# A nanobody at the acidic flank of a heavy metal transport protein

The surface covered by this nanobody consists of two helices and neighbouring loop residues of a heavy metal transport/detoxification protein from Thermotogae, whose sequence here may represent a single domain. Glutamates dominate the patch, interspersed with small and branched nonpolar side chains. All structures and binding effects described here, however plausible, are computed rather than measured.

Target sequence: MKVFIDGMTCNHCKIRVEKALAEIEGIKRAVVNLEGGFAVVETEKDIPVEVLKEVIENTGYTFVRIEN

Starting nanobody: QVQLVESGGGSVQAGGSLRLSCVASGDIDSIKERGWFRQAPGKEREGVAALNTADGSTYYADSVKGRFTVSLDNAKNTVYLQMNSLKPEDTALYYCAAARIYSSRFLTGGLKLYWGQGTQVTVSA

In silico complex, binder last:
């Protein structure tokens, strides 16, 4: 699953978003691609979009969309 | 690793008060929100109260607003739940919990939470 995120511009942004996504129940791994503006997310179960949006936006960046 | 240990549970009559304590140890710096849940027999676990460790803001389930207060003593790494005007309906196993991110979802679900063992609160009519 790809999660598109706007506003990430540095390696600190990448680490902050990866740590936050890892605290969502059902996420096994999250790796941010800064150049692509997305995270590749491995899940154990379906993650509600509202949870992804709230967690991402609480880091200071903008949730855009998901692609499966 | 984060470890949480509750204490202060017991039995009281309706209208009484209790204070629960929850001591955190281990990777304490990773804890961003702290709070309390409860589970009555045969019911689902429900959120009770939470505290944001950055700004000290608190929020509560509607069923306990005005009666319960959550607070934090940073020097002791301890969160408290002051329970006043207790009702038989407050009888439950109370768990302290922690999250490693800030979110509006601490009490509502979807996050990985770290749990204590639970402490029993029994309120007699």
């Amino acid at each position: 699953m790809k999660v598109f995120i706007d506003g990430m511009t540095c390696n600190h942004c990448k680490i902050r978003v990866e740590k936050a996504l890892a605290e969502i129940e059902g996420i096994k791994r999250a790796v941010v691609n800064l150049e692509g503006g997305f995270a590749v997310v491995e899940t154990e179960k379906d993650i509600p979009v509202e949870v992804l949006k709230e967690v991402i936006e609480n880091t200071g960046y903008t949730f855009v969309r998901i692609e499966n | 690793q984060v470890q949480l240990v509750e204490s202060g549970g017991g039995s009281v009559q309706a209208g009484g008060s209790l204070r629960l304590s929850c001591v955190a140890s281990g990777d304490i710096d990773s804890i961003k929100e702290r709070g309390w849940f409860r589970q009555a027999p045969g019911k689902e676990r429900e959120g009770v109260a939470a505290l944001n460790t950055a700004d000290g803001s608190t929020y509560y389930a509607d069923s306990v607003k005005g009666r319960f207060t959550v607070s934090l003593d940073n020097a002791k790494n301890t969160v408290y739940l002051q329970m006043n005007s207790l009702k038989p309906e407050d009888t439950a196993l109370y768990y302290c919990a922690a999250a490693r991110i800030y979110s509006s979802r601490f009490l509502t679900g979807g996050l990985k939470l770290y749990w204590g063992q639970g402490t029993q609160v029994t309120v007699s009519a």

Numbering runs sequentially along each chain and follows no antibody scheme. On the target, Ala20, Ala22 and Glu23 lie in one helical stretch, and Glu50, Val51, Glu54, Val55 and Asn58 in the other. Ile24, Glu25, Ile27 and Pro48 belong to loops.

The starting binder meets this surface through its third hypervariable loop, CDR3, where all substitutions lie unless stated otherwise. Each mutant is made from, and compared with, the best design so far, called the working design.

## 1. Positions 100 and 105

The first mutant has lysine in place of both Arg100 and Arg105. Arg100 rests against target Glu23, while Arg105 lies on Val51 and Glu54 and forms a salt bridge with the latter.

The mutant is predicted to bind more loosely than the working design and is set aside. Lys100 still meets Glu23, but Lys105 leaves Val51 and Glu54 for Glu50. Binder Ser103 and Ser104 gain hydrogen bonds to Glu54, while binder Lys112 loses its bond to the backbone of Ile27. Preserving charge does not preserve the fit, perhaps because lysine lacks arginine's broad, flat end.

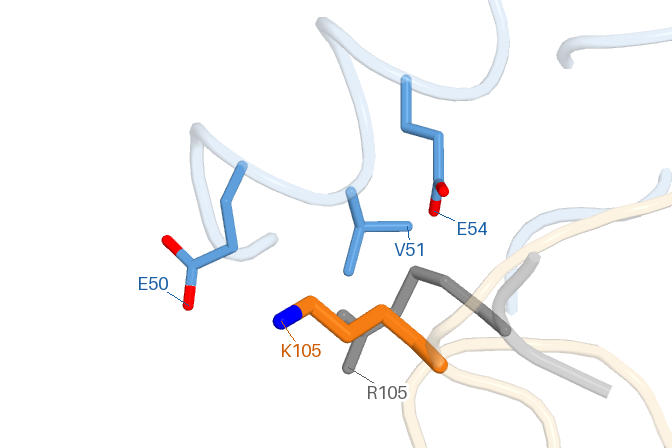
Lysine in place of Arg105 beside target Glu50, Val51 and Glu54, with the old side chain gray, the new one orange and target residues blue. In every panel, a dashed line is a polar contact in that particular model; some don't hold up in repeat predictions, and the text doesn't count them.

## 2. Positions 103 and 104

Glutamate goes in place of Ser103, which grazes target Asn58, and histidine in place of Ser104, which grazes Glu54.

Following these substitutions, the complex is predicted to be less stable, and neither is kept. Glu103 lies against Val55 and Asn58 and hydrogen-bonds to Asn58, but it also brings a negative charge close to Glu54. His104 makes no lasting contact. Repulsion may outweigh the new bond, although the histidine could share the blame.

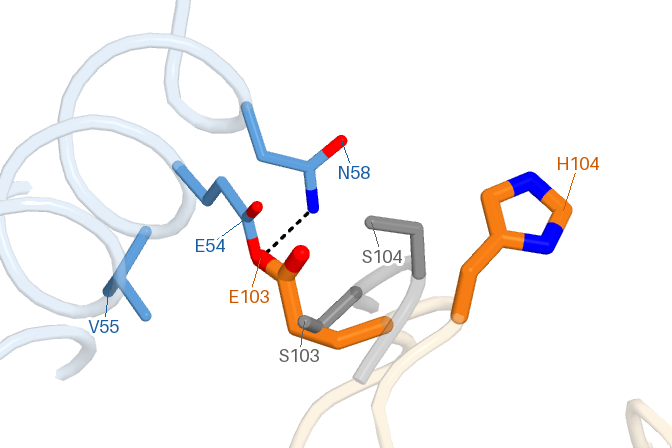
Glutamate and histidine in place of Ser103 and Ser104, with target Glu54, Val55 and Asn58.

## 3. Position 112

This mutant carries tyrosine in place of Lys112. The lysine lies along the target from Ala22 to Glu25 and hydrogen-bonds to the backbone of Ala22 and Ile27. Its own backbone pairs with that of Glu23.

Tyrosine is expected to make the nanobody a far looser binder and is rejected. No reliable binding geometry emerges. Carbonyl oxygens exposed at the end of a helix welcome a positive donor on a flexible stalk, a role that a rigid, neutral ring probably cannot fill.

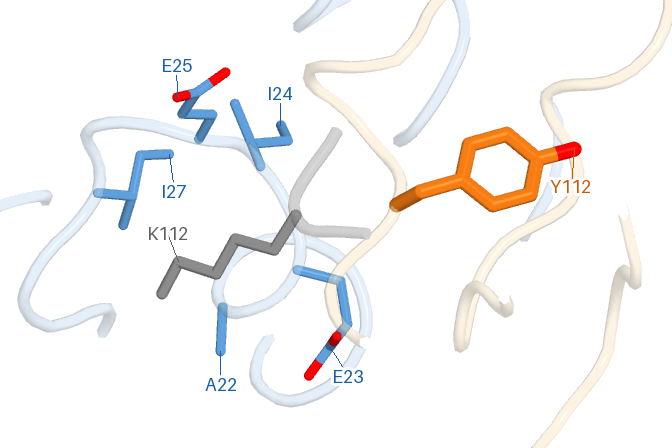
Tyrosine in place of Lys112, laid onto the earlier design's pose beside target Ala22 to Glu25 and Ile27.

## 4. Position 114

Alanine goes in place of Tyr114, which only brushes target Glu23.

Predicted binding is far weaker, so the tyrosine stays. The mutant has no well-defined position on the target, and so marginal a contact does not explain the loss. The ring may instead support the shape of CDR3.

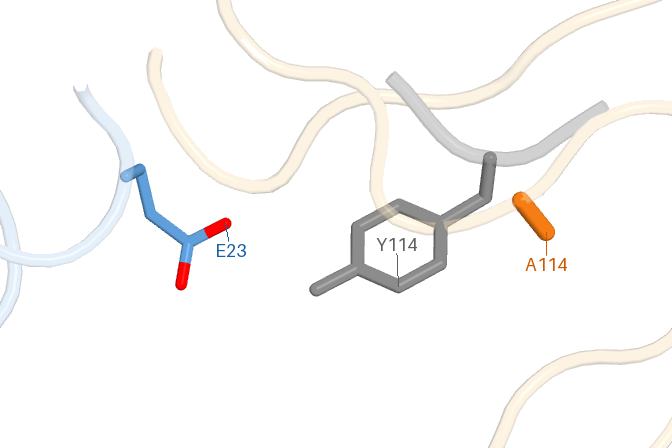
Alanine in place of Tyr114, superposed on the earlier design's pose near target Glu23.

## 5. Positions 100 and 111

Here isoleucine stands in place of Arg100, the neighbour of target Glu23, and phenylalanine in place of Leu111, which lightly touches Glu23, Ile24, Glu25 and Val55.

The modelled complex is much less stable, its arrangement is uncertain, and the pair is discarded. Isoleucine removes a positive charge beside a glutamate, while phenylalanine may crowd the space between the helices. Either could be responsible.

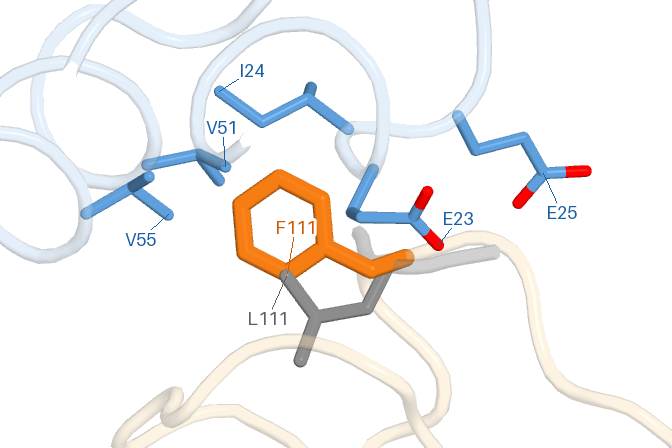
Phenylalanine in place of Leu111, laid onto the earlier design's pose with target Glu23, Ile24, Glu25, Val51 and Val55.

## 6. Position 100

The only substitution is threonine in place of Arg100, again opposite target Glu23.

Threonine is predicted to make for a looser binder than the working design, which stands. The mutant cannot be placed with confidence. A short, neutral side chain presumably offers the glutamate neither the reach nor the attraction of arginine.

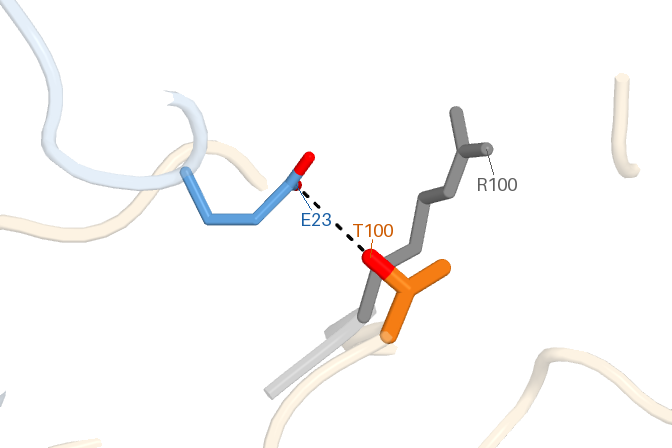
Threonine in place of Arg100, with target Glu23.

## 7. Positions 102 and 110

Leucine goes in place of Tyr102, which skims target Asn58, and lysine in place of Gly110, whose backbone hydrogen-bonds to that of Glu25.

The mutant is expected to bind far more loosely and is dropped. Without a trustworthy model of the complex, the loss of an aromatic ring cannot be separated from the addition of a long side chain.

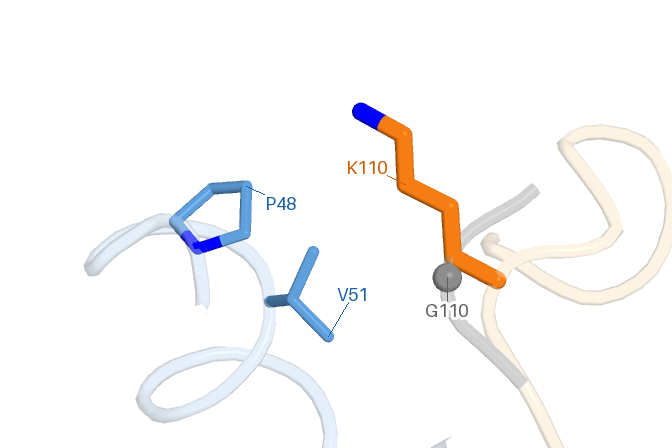
Lysine in place of Gly110, with target Pro48 and Val51.

## 8. Positions 111 and 112

This mutant has arginine in place of Leu111 and leucine in place of Lys112. The original leucine lightly touches target Glu23 to Glu25 and Val55, and the lysine bonds to the backbone of Ala22, Glu23 and Ile27.

Following the exchange, computed stability falls sharply, and the working design is retained. No dependable pose is found. Leucine's side chain cannot donate hydrogen bonds, and a positive charge one position earlier probably points the wrong way to compensate. Arg111 may also be harmful in itself.

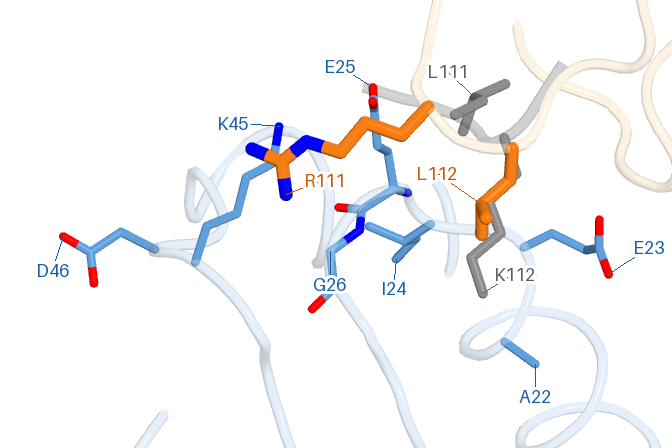
Arginine and leucine in place of Leu111 and Lys112, overlaid on the earlier design's pose near target Ala22 to Gly26, Lys45 and Asp46.

## 9. Position 100

Lysine in place of Arg100, which rests on target Glu23, now appears alone.

The substitution leaves predicted binding neither tighter nor looser, and arginine is retained. Lys100 keeps the contact with Glu23. Taken with the threonine result, this suggests that either long, positive side chain will serve. It also points to Lys105 as the probable liability in the first mutant.

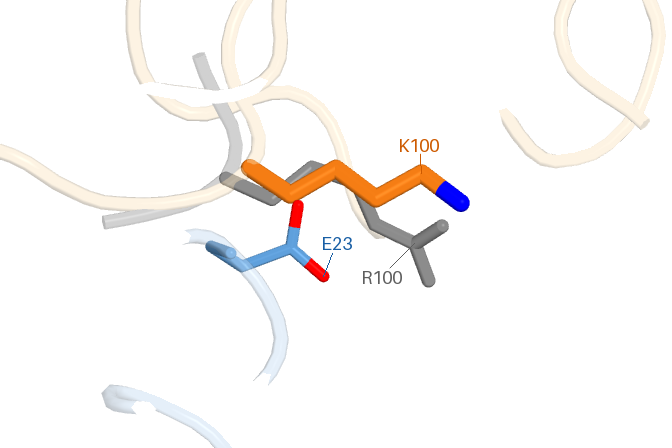
Lysine in place of Arg100, with target Glu23.

## 10. Positions 105 and 111

Tryptophan goes in place of Arg105, which covers target Val51 and forms the salt bridge with Glu54. Tyrosine goes in place of Leu111, loosely adjacent to Glu23 to Glu25 and Val55.

Computed binding is far looser, and neither substitution survives. The binder's placement becomes unreliable. This is another rejected mutant with a ring at position 111, which hints at limited room there, but the bulky tryptophan could equally be at fault.

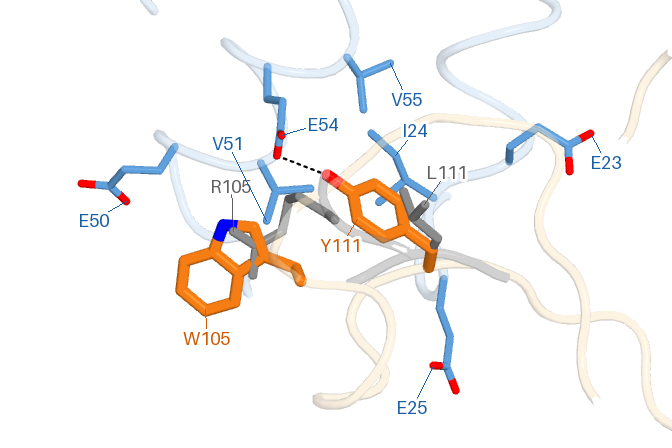
Tryptophan and tyrosine in place of Arg105 and Leu111, with target Glu23 to Glu25, Glu50, Val51, Glu54 and Val55.

## 11. Positions 102 and 105

This mutant has phenylalanine in place of Tyr102, which skims target Asn58, and tyrosine in place of Arg105, the partner of Val51 and Glu54.

Following these substitutions, the complex is predicted to be more stable, and the mutant becomes the working design. Tyr105 spreads across Glu50, Val51 and Glu54, and the backbone of Phe102 hydrogen-bonds to Asn58. Binder Ser103 and the backbone of Ser104 now bond to Glu54.

The salt bridge thus appears dispensable. A flat ring may cover the valine and the nonpolar stems of the glutamates well enough to compensate. The serine bonds also arose in the first mutant, so they alone do not ensure a gain, and neither substitution can take sole credit.

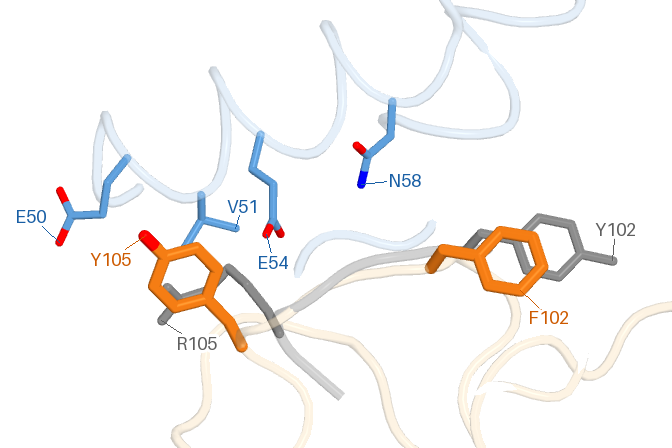
Phenylalanine and tyrosine in place of Tyr102 and Arg105, with target Glu50, Val51, Glu54 and Asn58.

## 12. Position 112

Arginine goes in place of Lys112, which lies along target Ala22 to Glu25 and bonds to the backbone of Ala22, Glu23 and Ile27.

This is expected to make the nanobody neither a tighter nor a looser binder, so lysine remains. Arg112 preserves those hydrogen bonds, although its packing narrows to Glu23. In contrast with tyrosine, it supplies the long, positive donor that this site seems to require.

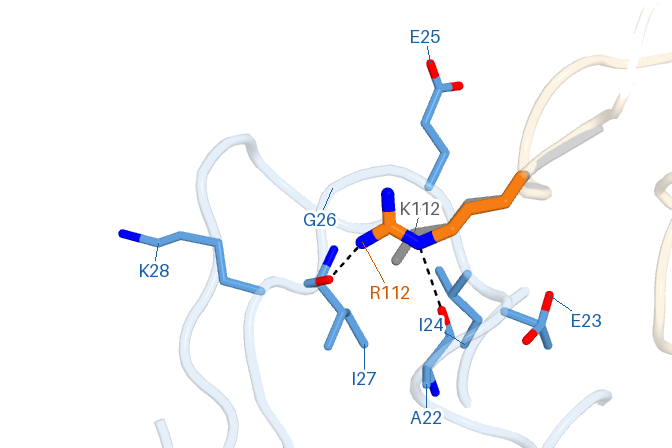
Arginine in place of Lys112, with target residues Ala22 to Lys28.

## 13. Position 110

The substitution is arginine in place of Gly110, whose sole contact is a backbone hydrogen bond with target Glu25.

The mutant is predicted to bind more tightly and becomes the working design. Arg110 keeps the backbone bond and lays its side chain on Pro48 and Val51. The gain probably comes from covering this nonpolar patch, perhaps helped by positive charge near an acidic surface. Since a long side chain fits here, suspicion in the seventh mutant shifts toward Leu102, though lysine need not behave like arginine.

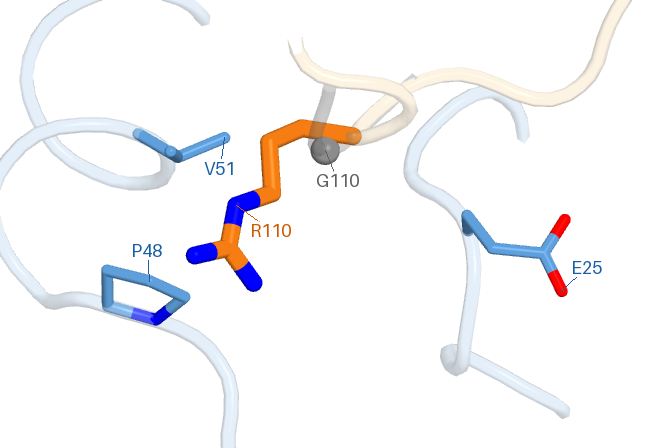
Arginine in place of Gly110, with target Glu25, Pro48 and Val51.

## 14. Positions 28 and 113

Valine goes in place of binder Ile28 in CDR1, and threonine in place of Leu113 in CDR3. Neither original residue touches the target consistently.

The modelled complex is about equally stable, and the pair is not adopted. The new residues also stay clear of the interface, which is consistent with their lack of effect.

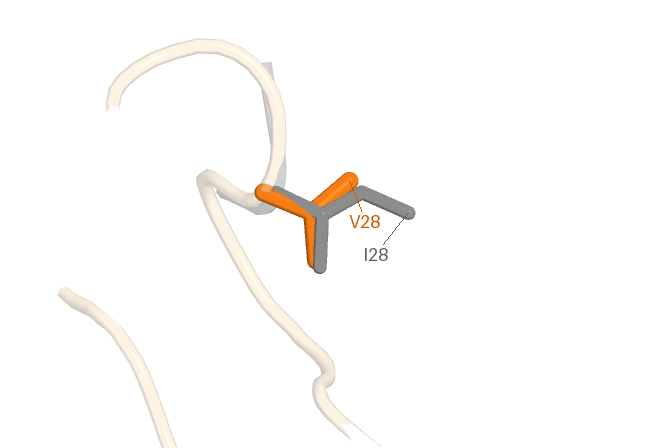
Valine in place of binder Ile28, with no target residue near enough to draw.

## 15. Position 103

This mutant has phenylalanine in place of Ser103, which in the working design hydrogen-bonds to target Glu54.

Phenylalanine is expected to make a far looser binder and is rejected. No convincing pose remains. The ring cannot replace the serine's hydrogen bond and may be too large to sit against the helix. Together with the earlier glutamate mutant, this suggests a preference for a small, uncharged donor.

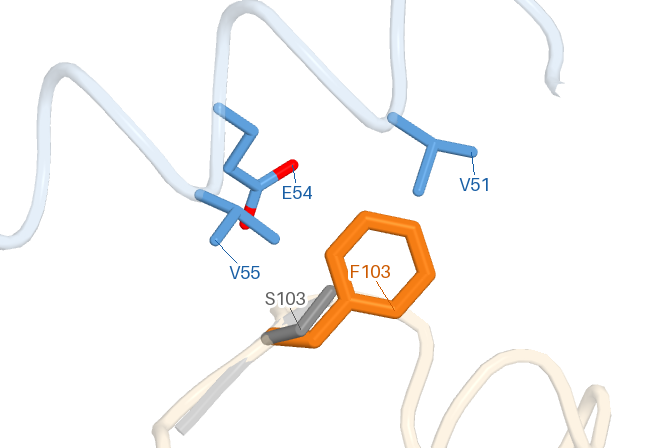
Phenylalanine in place of Ser103, with target Val51, Glu54 and Val55.

## 16. Positions 54 and 108

Aspartate goes in place of binder Ala54 in CDR2, and lysine in place of Thr108 in CDR3. Neither original residue has a lasting contact with the target.

Predicted binding is tighter, and both substitutions enter the working design. Neither new residue touches the target steadily, so the contacts do not explain the gain. An effect on loop shape or long-range electrostatics is possible, but cannot be assigned to either one.

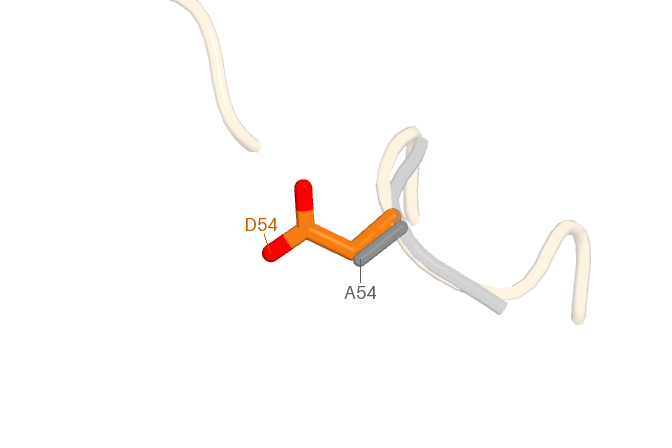
Aspartate in place of binder Ala54, with no target residue near enough to draw.

## 17. Positions 101 and 111

Threonine goes in place of Ile101, which nestles against target Ala20, Glu23 and Val55. Phenylalanine goes in place of Leu111, now in light contact with Glu23 to Glu25.

Following these substitutions, the complex is predicted to be far less stable, and they are discarded. Its geometry is left unresolved. Threonine puts a smaller, polar group on a largely nonpolar patch, while Phe111 may again crowd the interface. Their contributions cannot be separated.

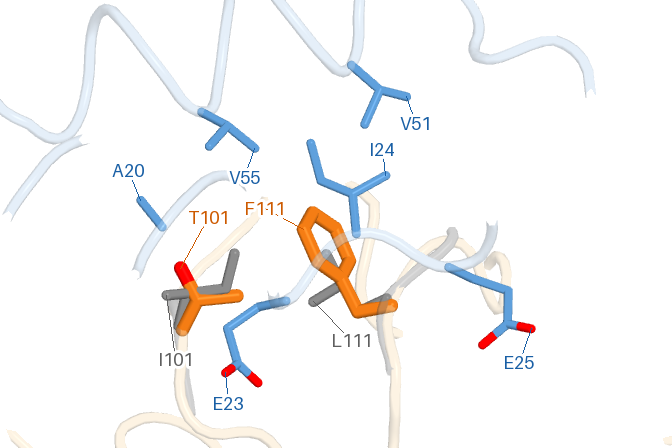
Threonine and phenylalanine in place of Ile101 and Leu111, with target Ala20, Glu23 to Glu25, Val51 and Val55.

## The resulting design

The best design overall is the sixteenth mutant, which differs from the start by binder residues Asp54, Phe102, Tyr105, Lys108 and Arg110. It is predicted to bind far better than the starting nanobody, with a confidently modelled interface.

Final nanobody: QVQLVESGGGSVQAGGSLRLSCVASGDIDSIKERGWFRQAPGKEREGVAALNTDDGSTYYADSVKGRFTVSLDNAKNTVYLQMNSLKPEDTALYYCAAARIFSSYFLKGRLKLYWGQGTQVTVSA

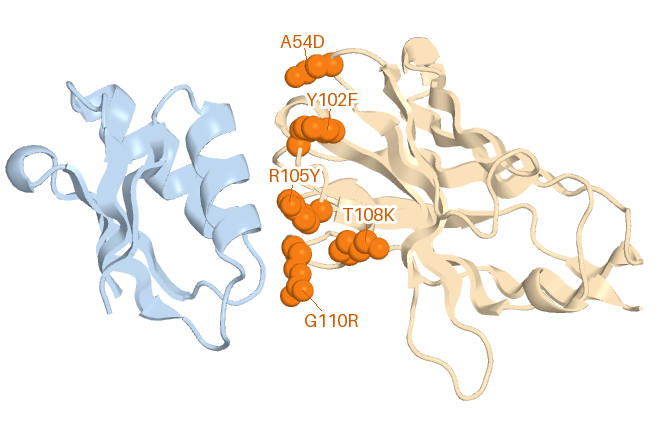
The whole final complex, with the target pale blue, the binder pale orange and side chains that differ from the start as orange spheres.

## What the target wants from a binder

The predictions favor a CDR3 that brings long, positive side chains to the target's first helical stretch and adjoining loop. Lysine or arginine suits binder position 100, against Glu23, and position 112, where it bonds to the backbone of Ala22 and Ile27. Arginine at 110 keeps the backbone pairing with Glu25 while covering Pro48 and Val51.

Toward the other helix, the favored residues are uncharged. Ile101 bridges Ala20 and Val55, Phe102 offers its backbone to Asn58, and Tyr105 lies across Glu50, Val51 and Glu54. Small serines at 103 and 104 hydrogen-bond to Glu54. Binder Asp54 and Lys108 are favored as a pair, for reasons unknown.

The clearest things to avoid, on these predictions, are threonine at 100, a bulky ring at 103, tyrosine at 112 and removal of the Tyr114 ring. Paired substitutions also caution against an acid near target Glu54, lysine at 105, leucine at 102 and a polar residue at 101. Leu111 is best left alone, since every mutant that enlarges it fares far worse, although none changes it in isolation.